Client: The target is a bacterial Rieske domain-containing protein: MGSYVKVGSEGDVALGTVKCVRTGDRRIALFNERGTLVAYDDACTHVGGPLSEGLCEDGTITCLWHGAKFRIADGEPLTPPAGGKLRGYPVRVHAGVIEIEIDP

The starting nanobody, numbered sequentially along the chain, is: QVQLVESGGGLVQAGASLRLSCAASGSISDDDIRLLGWYRQAPGKQRELVAAIFTLSDIINYADSVKGRFTISRDRAKNMVYLQMNSLKPEDTAVYYCNFKLFVGDVFHNSWGQGTQVTVSS

Here is the predicted structure of the unmutated complex.
């Protein structure tokens, strides 16, 4: 059972963009997909390239290193060399604060 | 520091072609460039991707609205990036921006040009 931790403030991630946020040693890619916040590990499932620095376009994120592409809504890999589905985290906005649920 | 200057915009009729150029200057090494490309912004709309080159993989992405009509290319020796725009439509009217994403000193940097206006009349 996880707990919600603060990673930012409401409005920090503009529509259709991605931002890297940190909690402890974790790097999290936080997307604003059509007004819904979606969070995944920042490390691409291929070889760990930073997803938050990739190309965010039309509901997809393309890793900067080798071009692995993922659907933002559910983390599904769309193109090689993606190594698998992105690991997601529940996201909520509570009292103007963006929080994600992290397992201990 | 990297400075980008776009050129080649103008007013043209529908069906015409234009070639945009982006010159990069300053302290730039080709090995530091990770992503480069073109974005555009029409009045009242958000900036959108037009075309981008992923330099580590040589993958090229195009927006669906421009596929088959626009071609991105680069001259690595001259630090130039180009956008050949064929079969222009009024919907292509926008300010076009060049963007370089660099990885220097373990930090990512985005550089943007000032933009060049493209206007396509019907």
């Amino acid at each position: 059972m996880g707990s919600y931790v603060k990673v930012g403030s409401e409005g920090d991630v503009a529509l259709g963009t991605v931002k890297c946020v940190r909690t402890g040693d974790r790097r999290i890619a936080l997307f604003n997909e059509r007004g819904t916040l979606v969070a995944y590990d920042d490390a691409c499932t291929h070889v760990g390239g930073p997803l938050s620095e990739g190309l965010c376009e039309d509901g997809t994120i393309t890793c900067l290193w080798h071009g692995a592409k993922f659907r933002i809504a559910d983390g599904e890999p769309l193109t090689p060399p993606a190594g698998g589905k992105l690991r997601g985290y529940p996201v909520r906005v509570h009292a103007g604060v963006i929080e994600i649920e992290i397992d201990p | 520091q990297v400075q980008l200057v776009e050129s080649g915009g103008g007013l043209v009729q529908a069906g015409a072609s234009l070639r945009l150029s982006c010159a990069a200057s300053g302290s730039i090494s080709d090995d530091d460039i990770r992503l480069l490309g073109w974005y555009r912004q029409a009045p009242g709309k958000q900036r959108e991707l037009v075309a981008a080159i992923f330099t580590l993989s040589d993958i090229i992405n195009y927006a669906d609205s421009v596929k088959g009509r626009f071609t991105i290319s680069r001259d690595r020796a001259k630090n130039m990036v180009y956008l050949q725009m064929n079969s222009l439509k009024p919907e292509d009217t926008a300010v076009y921006y060049c963007n370089f994403k660099l990885f220097v000193g373990d930090v990512f940097h985005n550089s943007w040009g000032q933009g060049t206006q493209v206007t396509v009349s019907s």

Consultant: All structures and binding effects here are computed predictions, not measurements.

Client: The first variant combines the binder mutations Phe54→Ile, Asn61→Ser and Phe108→Trp. In CDR2, Phe54 rests on target Leu55, Thr62 and Leu64, and Asn61 on Leu55. In CDR3, Phe108 meets target Pro50, Glu53 and Leu64. Would this mature affinity?

Consultant: Yes, affinity is predicted to improve, making this the running best. Ile54 and Trp108 keep their predecessors' partners, while Ser61 hydrogen-bonds to target Glu57. Binder Ala52 and Ile59 pick up target Leu55 and Gly67, respectively, and binder Arg34 eases off Leu64. The new bond and larger ring may help, but no mutation can be credited alone.

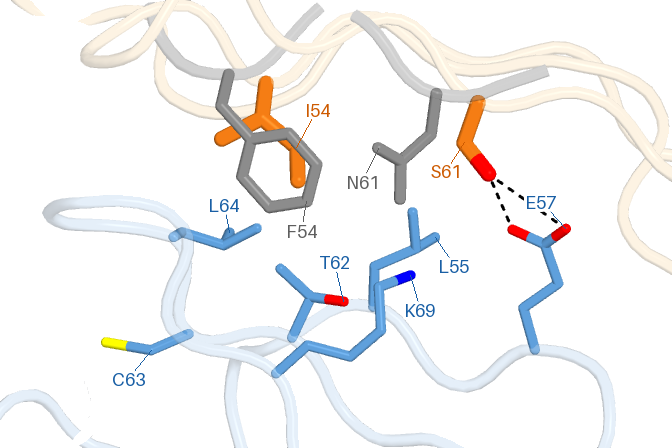
Phe54→Ile and Asn61→Ser near target Leu55, Glu57, Thr62 and Leu64, with old side chains gray, new ones orange and target residues blue. The close-ups each come from a single predicted structure, whose polar contacts are dashed; only those that persist from model to model count as bonds in the text.

Client: Binder Ser57 lies against target His66, and Trp108 against Pro50, Glu53 and Leu64. Is the Ser57→Leu, Trp108→Asn variant a weaker or stronger partner?

Consultant: Far weaker, the predictions say, and no reliable binding arrangement emerges. Asparagine probably cannot replace the broad ring, though leucine may contribute too.

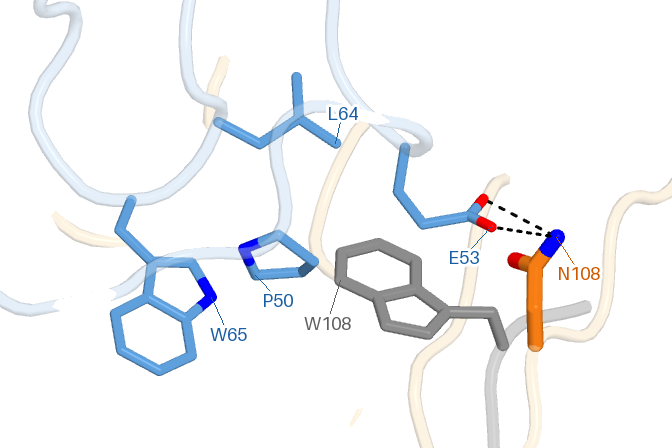
Trp108→Asn with target Pro50, Glu53, Leu64 and Trp65.

Client: Binder Leu56, in CDR2, touches target Trp65. If we make Leu56→Phe, do we lose affinity?

Consultant: Yes, predicted affinity falls in this background. Phenylalanine reaches both Trp65 and His66 on the target, so the contacts don't explain the loss.

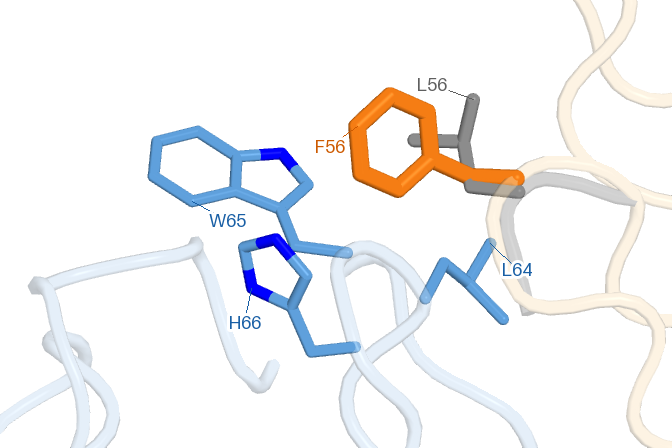
Leu56→Phe with target Leu64, Trp65 and His66.

Client: Binder Ser57 touches target His66, Ser61 bonds to Glu57, and Trp108 covers Pro50, Glu53 and Leu64. Would Ser57→Gly, Ser61→Asn and Trp108→Phe compromise the hold?

Consultant: Yes, severely, according to the predictions, which cannot place the binder with confidence. Two mutations restore starting residues, plausibly giving up the serine's bond and some ring surface, but their effects are inseparable from glycine's.

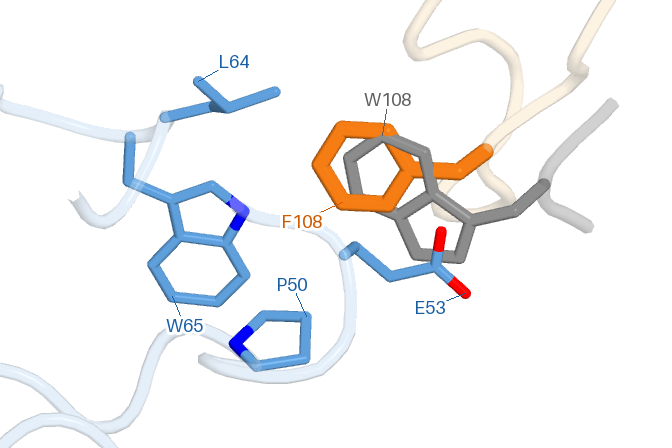
Trp108→Phe with target Pro50, Glu53, Leu64 and Trp65.

Client: Binder Leu56 contacts target Trp65, and Ile59 contacts Gly67. Is complex formation favoured or disfavoured by Leu56→Val with Ile59→Trp?

Consultant: Disfavoured, as modelled. Val56 touches target Trp65 and His66, but Trp59 only grazes Glu57 and Lys69, and binder Ser57 leaves His66. Binder Arg34 regains target Leu64, and Gln46 bonds to the target's Leu15 backbone. Perhaps tryptophan fits poorly where isoleucine sat.

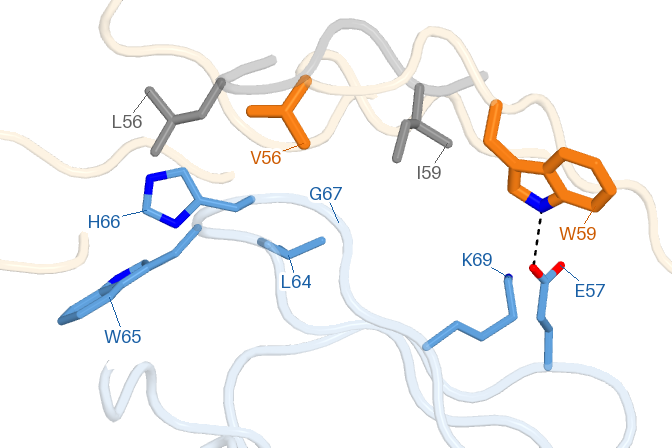
Leu56→Val and Ile59→Trp with target Glu57, Trp65, His66, Gly67 and Lys69.

Client: In CDR1, Arg34 brushes target Leu64, while Leu35 sits against Leu55 and Leu64. With Arg34→His and Leu35→Tyr, is binding tightened or loosened?

Consultant: Greatly loosened, by the look of the predictions, with no dependable docking. A bulky, polar-tipped tyrosine may suit those two leucines badly, although histidine could share the blame.

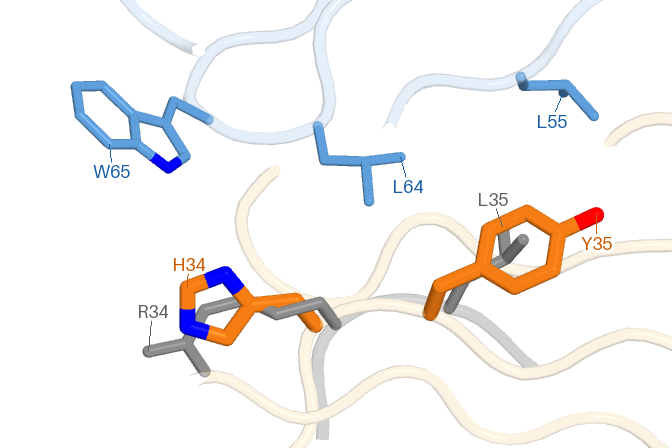
Arg34→His and Leu35→Tyr with target Leu55, Leu64 and Trp65.

Client: Lys101, in CDR3, forms a salt bridge with target Glu53 and hydrogen-bonds to its backbone. Would Lys101→Arg count as affinity-maturing?

Consultant: No, it erodes predicted affinity. Arginine bonds to the target's Gly54 backbone instead, both links to Glu53 vanish, and binder Trp108 loses target Pro50. Positive charge alone seems insufficient; lysine's reach and compact tip probably matter.

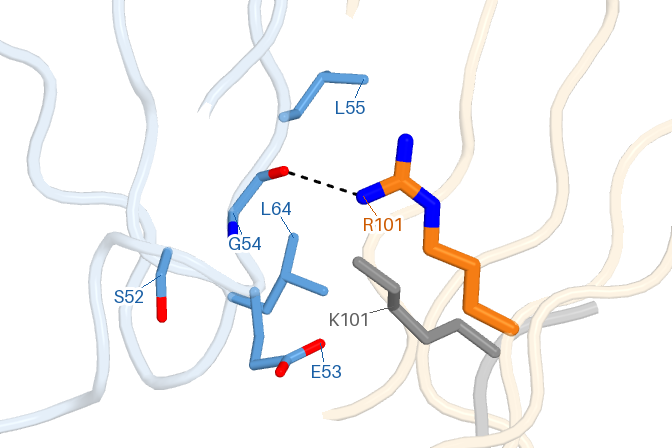
Lys101→Arg with target Ser52, Glu53, Gly54 and Leu64.

Client: Binder Ile54 nestles against target Leu55, Thr62 and Leu64, and Ser57 against His66. Does Ile54→Val with Ser57→Tyr make a weaker or stronger partner?

Consultant: A much weaker one is predicted, without a convincing bound structure. Valine may underfill the patch, or tyrosine may crowd the loop.

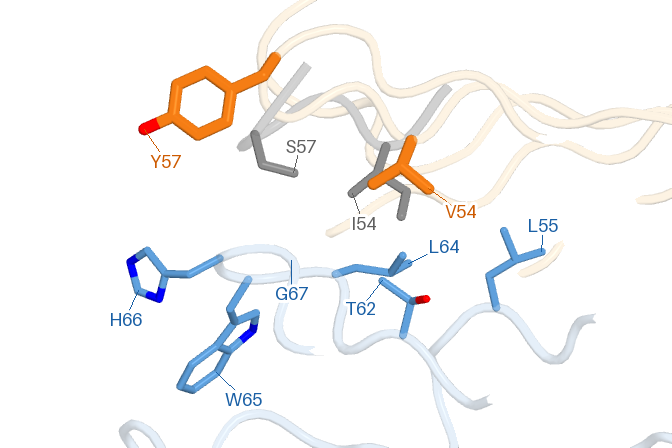
Ile54→Val and Ser57→Tyr with target Leu55, Thr62, Leu64 and His66.

Client: If we make only Trp108→Asn, replacing the ring that meets target Pro50, Glu53 and Leu64, do we lose affinity?

Consultant: Yes, predicted affinity drops steeply, and the binder finds no clear position. This mutation is enough by itself, likely because a small amide cannot cover the proline and leucine.

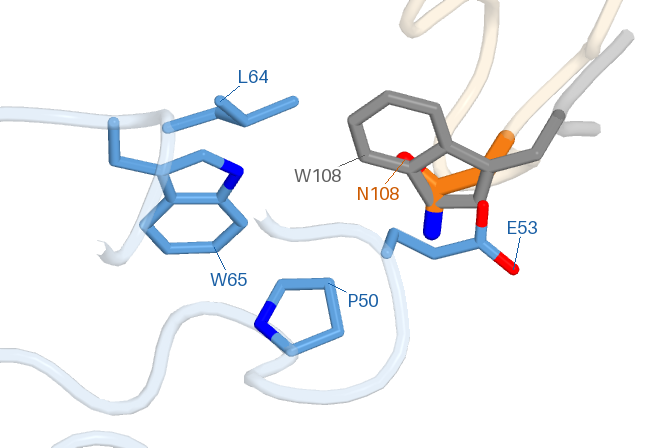
Trp108→Asn alone, with target Pro50, Glu53, Leu64 and Trp65.

Client: Binder Leu35 touches target Leu55 and Leu64, and Lys101 pairs with Glu53. Would Leu35→Ser and Lys101→Ala compromise the hold?

Consultant: Yes, the modelled hold suffers badly, leaving no trustworthy complex. Removing a greasy side chain and a charged partner together could explain it.

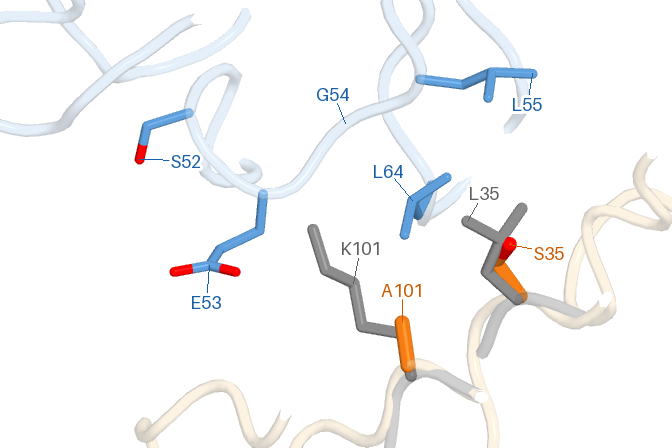
Leu35→Ser and Lys101→Ala, laid onto the earlier design's pose, with target Glu53, Leu55 and Leu64.

Client: Binder Leu35 and Ile54 share target Leu55 and Leu64, with Ile54 also on Thr62. Do Leu35→Tyr and Ile54→Leu favour or disfavour complex formation?

Consultant: They are predicted to disfavour it strongly, and placement is uncertain. Tyrosine at 35 is again suspect, though leucine's different branching at 54 could also matter.

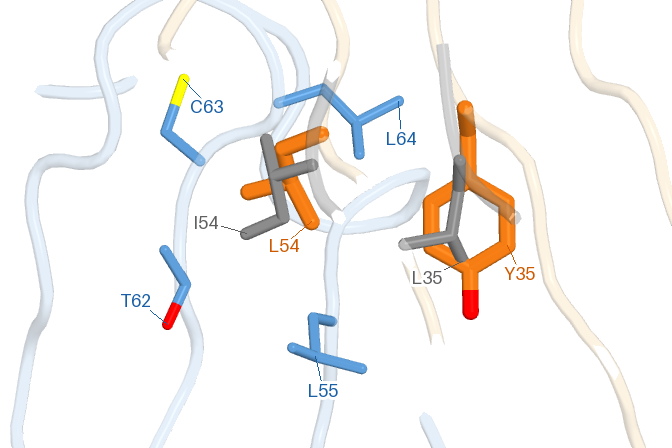
Leu35→Tyr and Ile54→Leu with target Leu55, Thr62 and Leu64.

Client: Binder Leu56 leans on target Trp65, and Lys101 engages Glu53. Do Leu56→Val and Lys101→Leu tighten or loosen binding?

Consultant: They loosen it greatly in the predictions, which settle on no credible arrangement. Val56 appeared earlier in a variant that still docked, so suspicion falls on Leu101, which offers Glu53 neither charge nor a side-chain hydrogen bond.

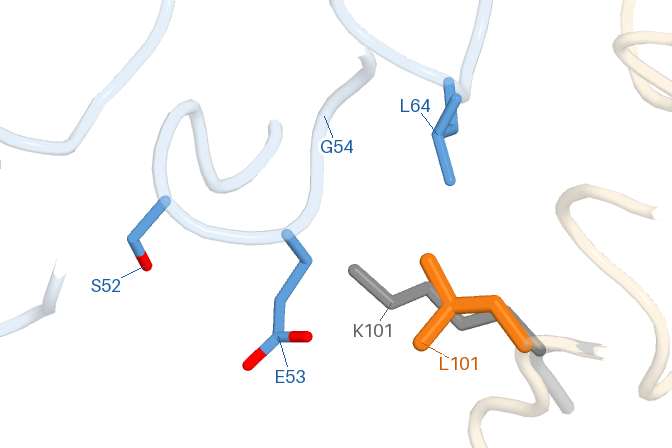
Lys101→Leu, laid onto the earlier design's pose, with target Ser52, Glu53, Gly54 and Leu64.

Client: Binder Ser57 touches target His66, while Phe103, in CDR3, has no consistent partner. Would Ser57→Gly with Phe103→Glu mature affinity?

Consultant: Yes, predicted affinity rises, and this becomes the running best. Glu103 lies against target Trp65 and hydrogen-bonds to it, while Gly57 makes no lasting contact. Binder Arg34 returns to target Leu64, and Ile59 leaves Gly67. A carboxylate suits tryptophan's ring NH, which may explain the gain, though glycine's flexibility could contribute.

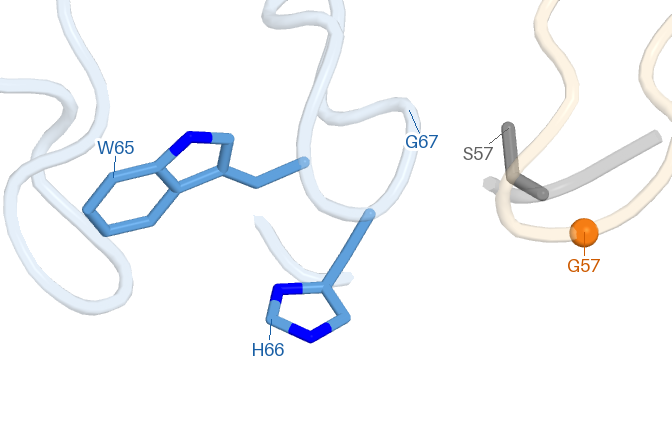
Ser57→Gly with target Trp65, His66 and Gly67.

Client: Binder Trp108 still spans target Pro50, Glu53 and Leu64. Is the Trp108→Arg variant weaker or stronger?

Consultant: Far weaker, as computed, with no well-defined complex. Despite the nearby glutamate, this site apparently wants a broad nonpolar surface more than a positive charge.

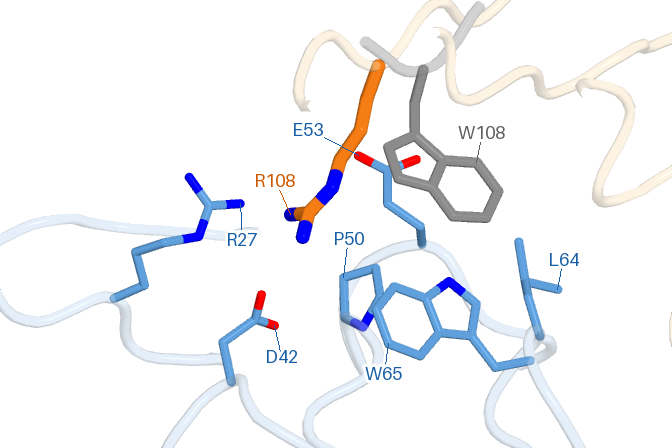
Trp108→Arg with target Arg27, Asp42, Pro50, Glu53 and Leu64.

Client: Binder Ile54 now contacts target Thr62 and Leu64, and Glu103 bonds to Trp65. If we make Ile54→Phe and Glu103→Leu, do we lose affinity?

Consultant: Yes, a large loss is predicted, and the docking becomes unreliable. Leucine cannot accept that hydrogen bond, and phenylalanine may fit less well here, although the starting design accommodates it.

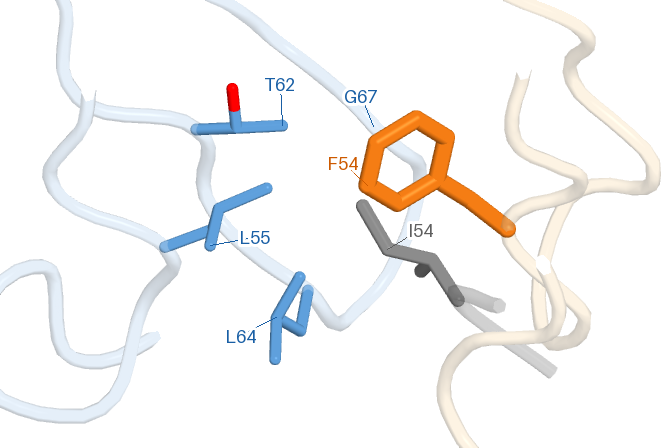
Ile54→Phe with target Leu55, Thr62, Leu64 and Gly67.

Client: Binder Leu35 rests on target Leu64, and Ser61 bonds to Glu57. Would Leu35→Val and Ser61→Lys compromise the hold?

Consultant: Yes, the predicted hold is much poorer, and the binder sits differently. Val35 still touches target Leu64, but Lys61 lies on Leu55 instead of pairing with Glu57. Lysine may be too long for serine's place.

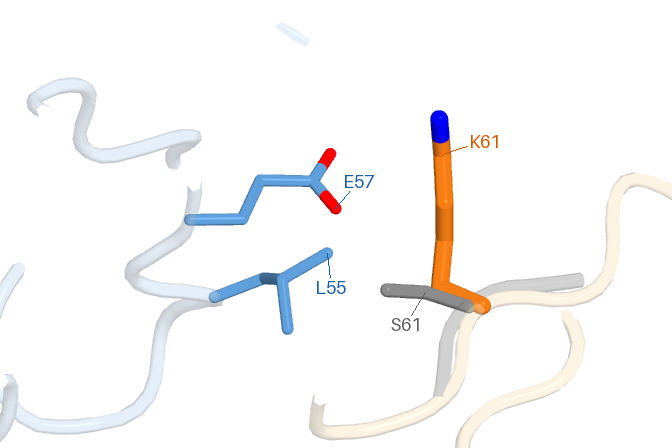
Ser61→Lys, with the old binder laid onto the new pose, beside target Leu55 and Glu57.

Client: Binder Leu56 still touches target Trp65. With Gly57 and Glu103 present, is complex formation favoured or disfavoured by Leu56→Phe?

Consultant: Favoured, the predictions say, giving a new running best. Phe56 meets target Trp65 and His66, while binder Glu103 keeps its bond to Trp65 but no longer nestles against it. The same mutation reached the same partners earlier and hurt, so context evidently matters; perhaps Gly57 lets the ring settle better.

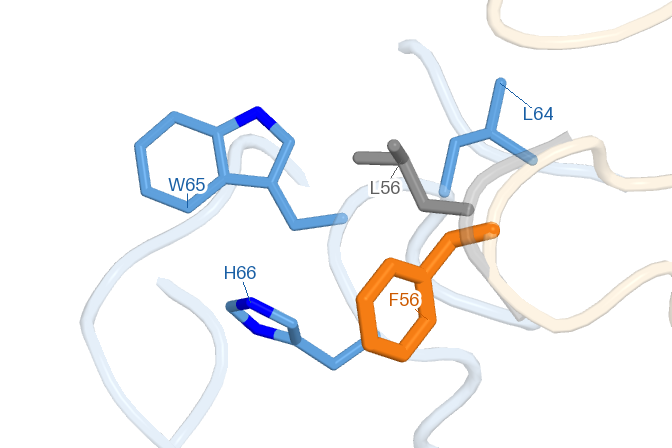
Leu56→Phe in this background, with target Leu64, Trp65 and His66.

Client: Binder Leu35 contacts target Leu55 and Leu64, and Ser61 bonds to Glu57. With Leu35→Phe and Ser61→His, is binding tightened or loosened?

Consultant: Sharply loosened, as modelled. Phe35 keeps both leucines, and His61 touches target Leu55 and Glu57 without the hydrogen bond. Binder Glu103 settles against Trp65 again, and Asp64 escapes the like charge of target Asp58, but binder Lys101 loses its salt bridge to Glu53. The two rings may nudge these polar pairs out of alignment.

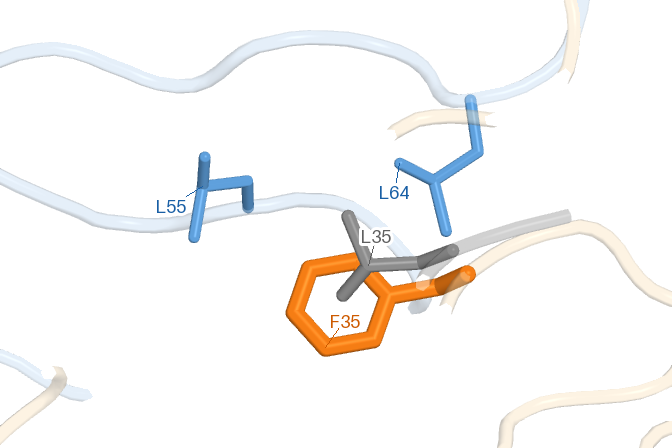
Leu35→Phe with target Leu55 and Leu64.

Client: Which design is best overall?

Consultant: The one carrying Phe54→Ile, Leu56→Phe, Ser57→Gly, Asn61→Ser, Phe103→Glu and Phe108→Trp. It is predicted to bind far better than the start, with moderate confidence in the interface. Its sequence is: QVQLVESGGGLVQAGASLRLSCAASGSISDDDIRLLGWYRQAPGKQRELVAAIITFGDIISYADSVKGRFTISRDRAKNMVYLQMNSLKPEDTAVYYCNFKLEVGDVWHNSWGQGTQVTVSS

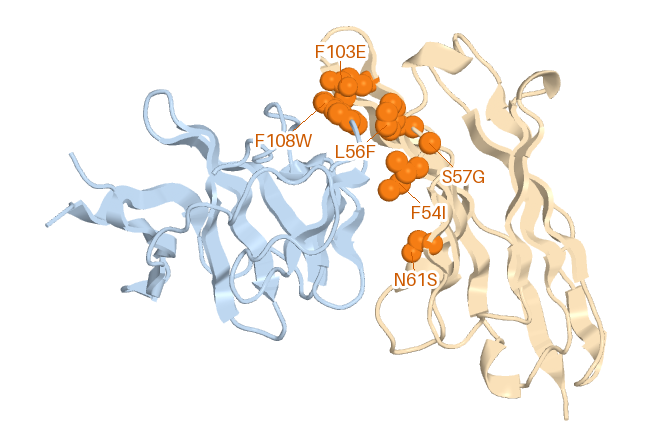
The final complex, with the target pale blue, the binder pale orange and side chains that differ from the start as orange spheres.

Client: What does this target want from a binder?

Consultant: The predictions favour a nonpolar core over target Leu55 and Leu64, supplied by binder Leu35 and Ile54, with Trp108's broad ring extending to target Pro50. Around it they favour three polar pairings: binder Lys101 with target Glu53, the small Ser61 with Glu57, and Glu103 with Trp65. Binder Phe56 suits target Trp65 and His66, but helps only with Gly57 and Glu103 present.

The clearest things to avoid are asparagine or arginine at binder position 108 and arginine at 101. Replacing Leu35 or Ile54, removing the charge at 101, or enlarging 57 or 61 also fares poorly in the predictions, though that evidence comes only from combined mutations.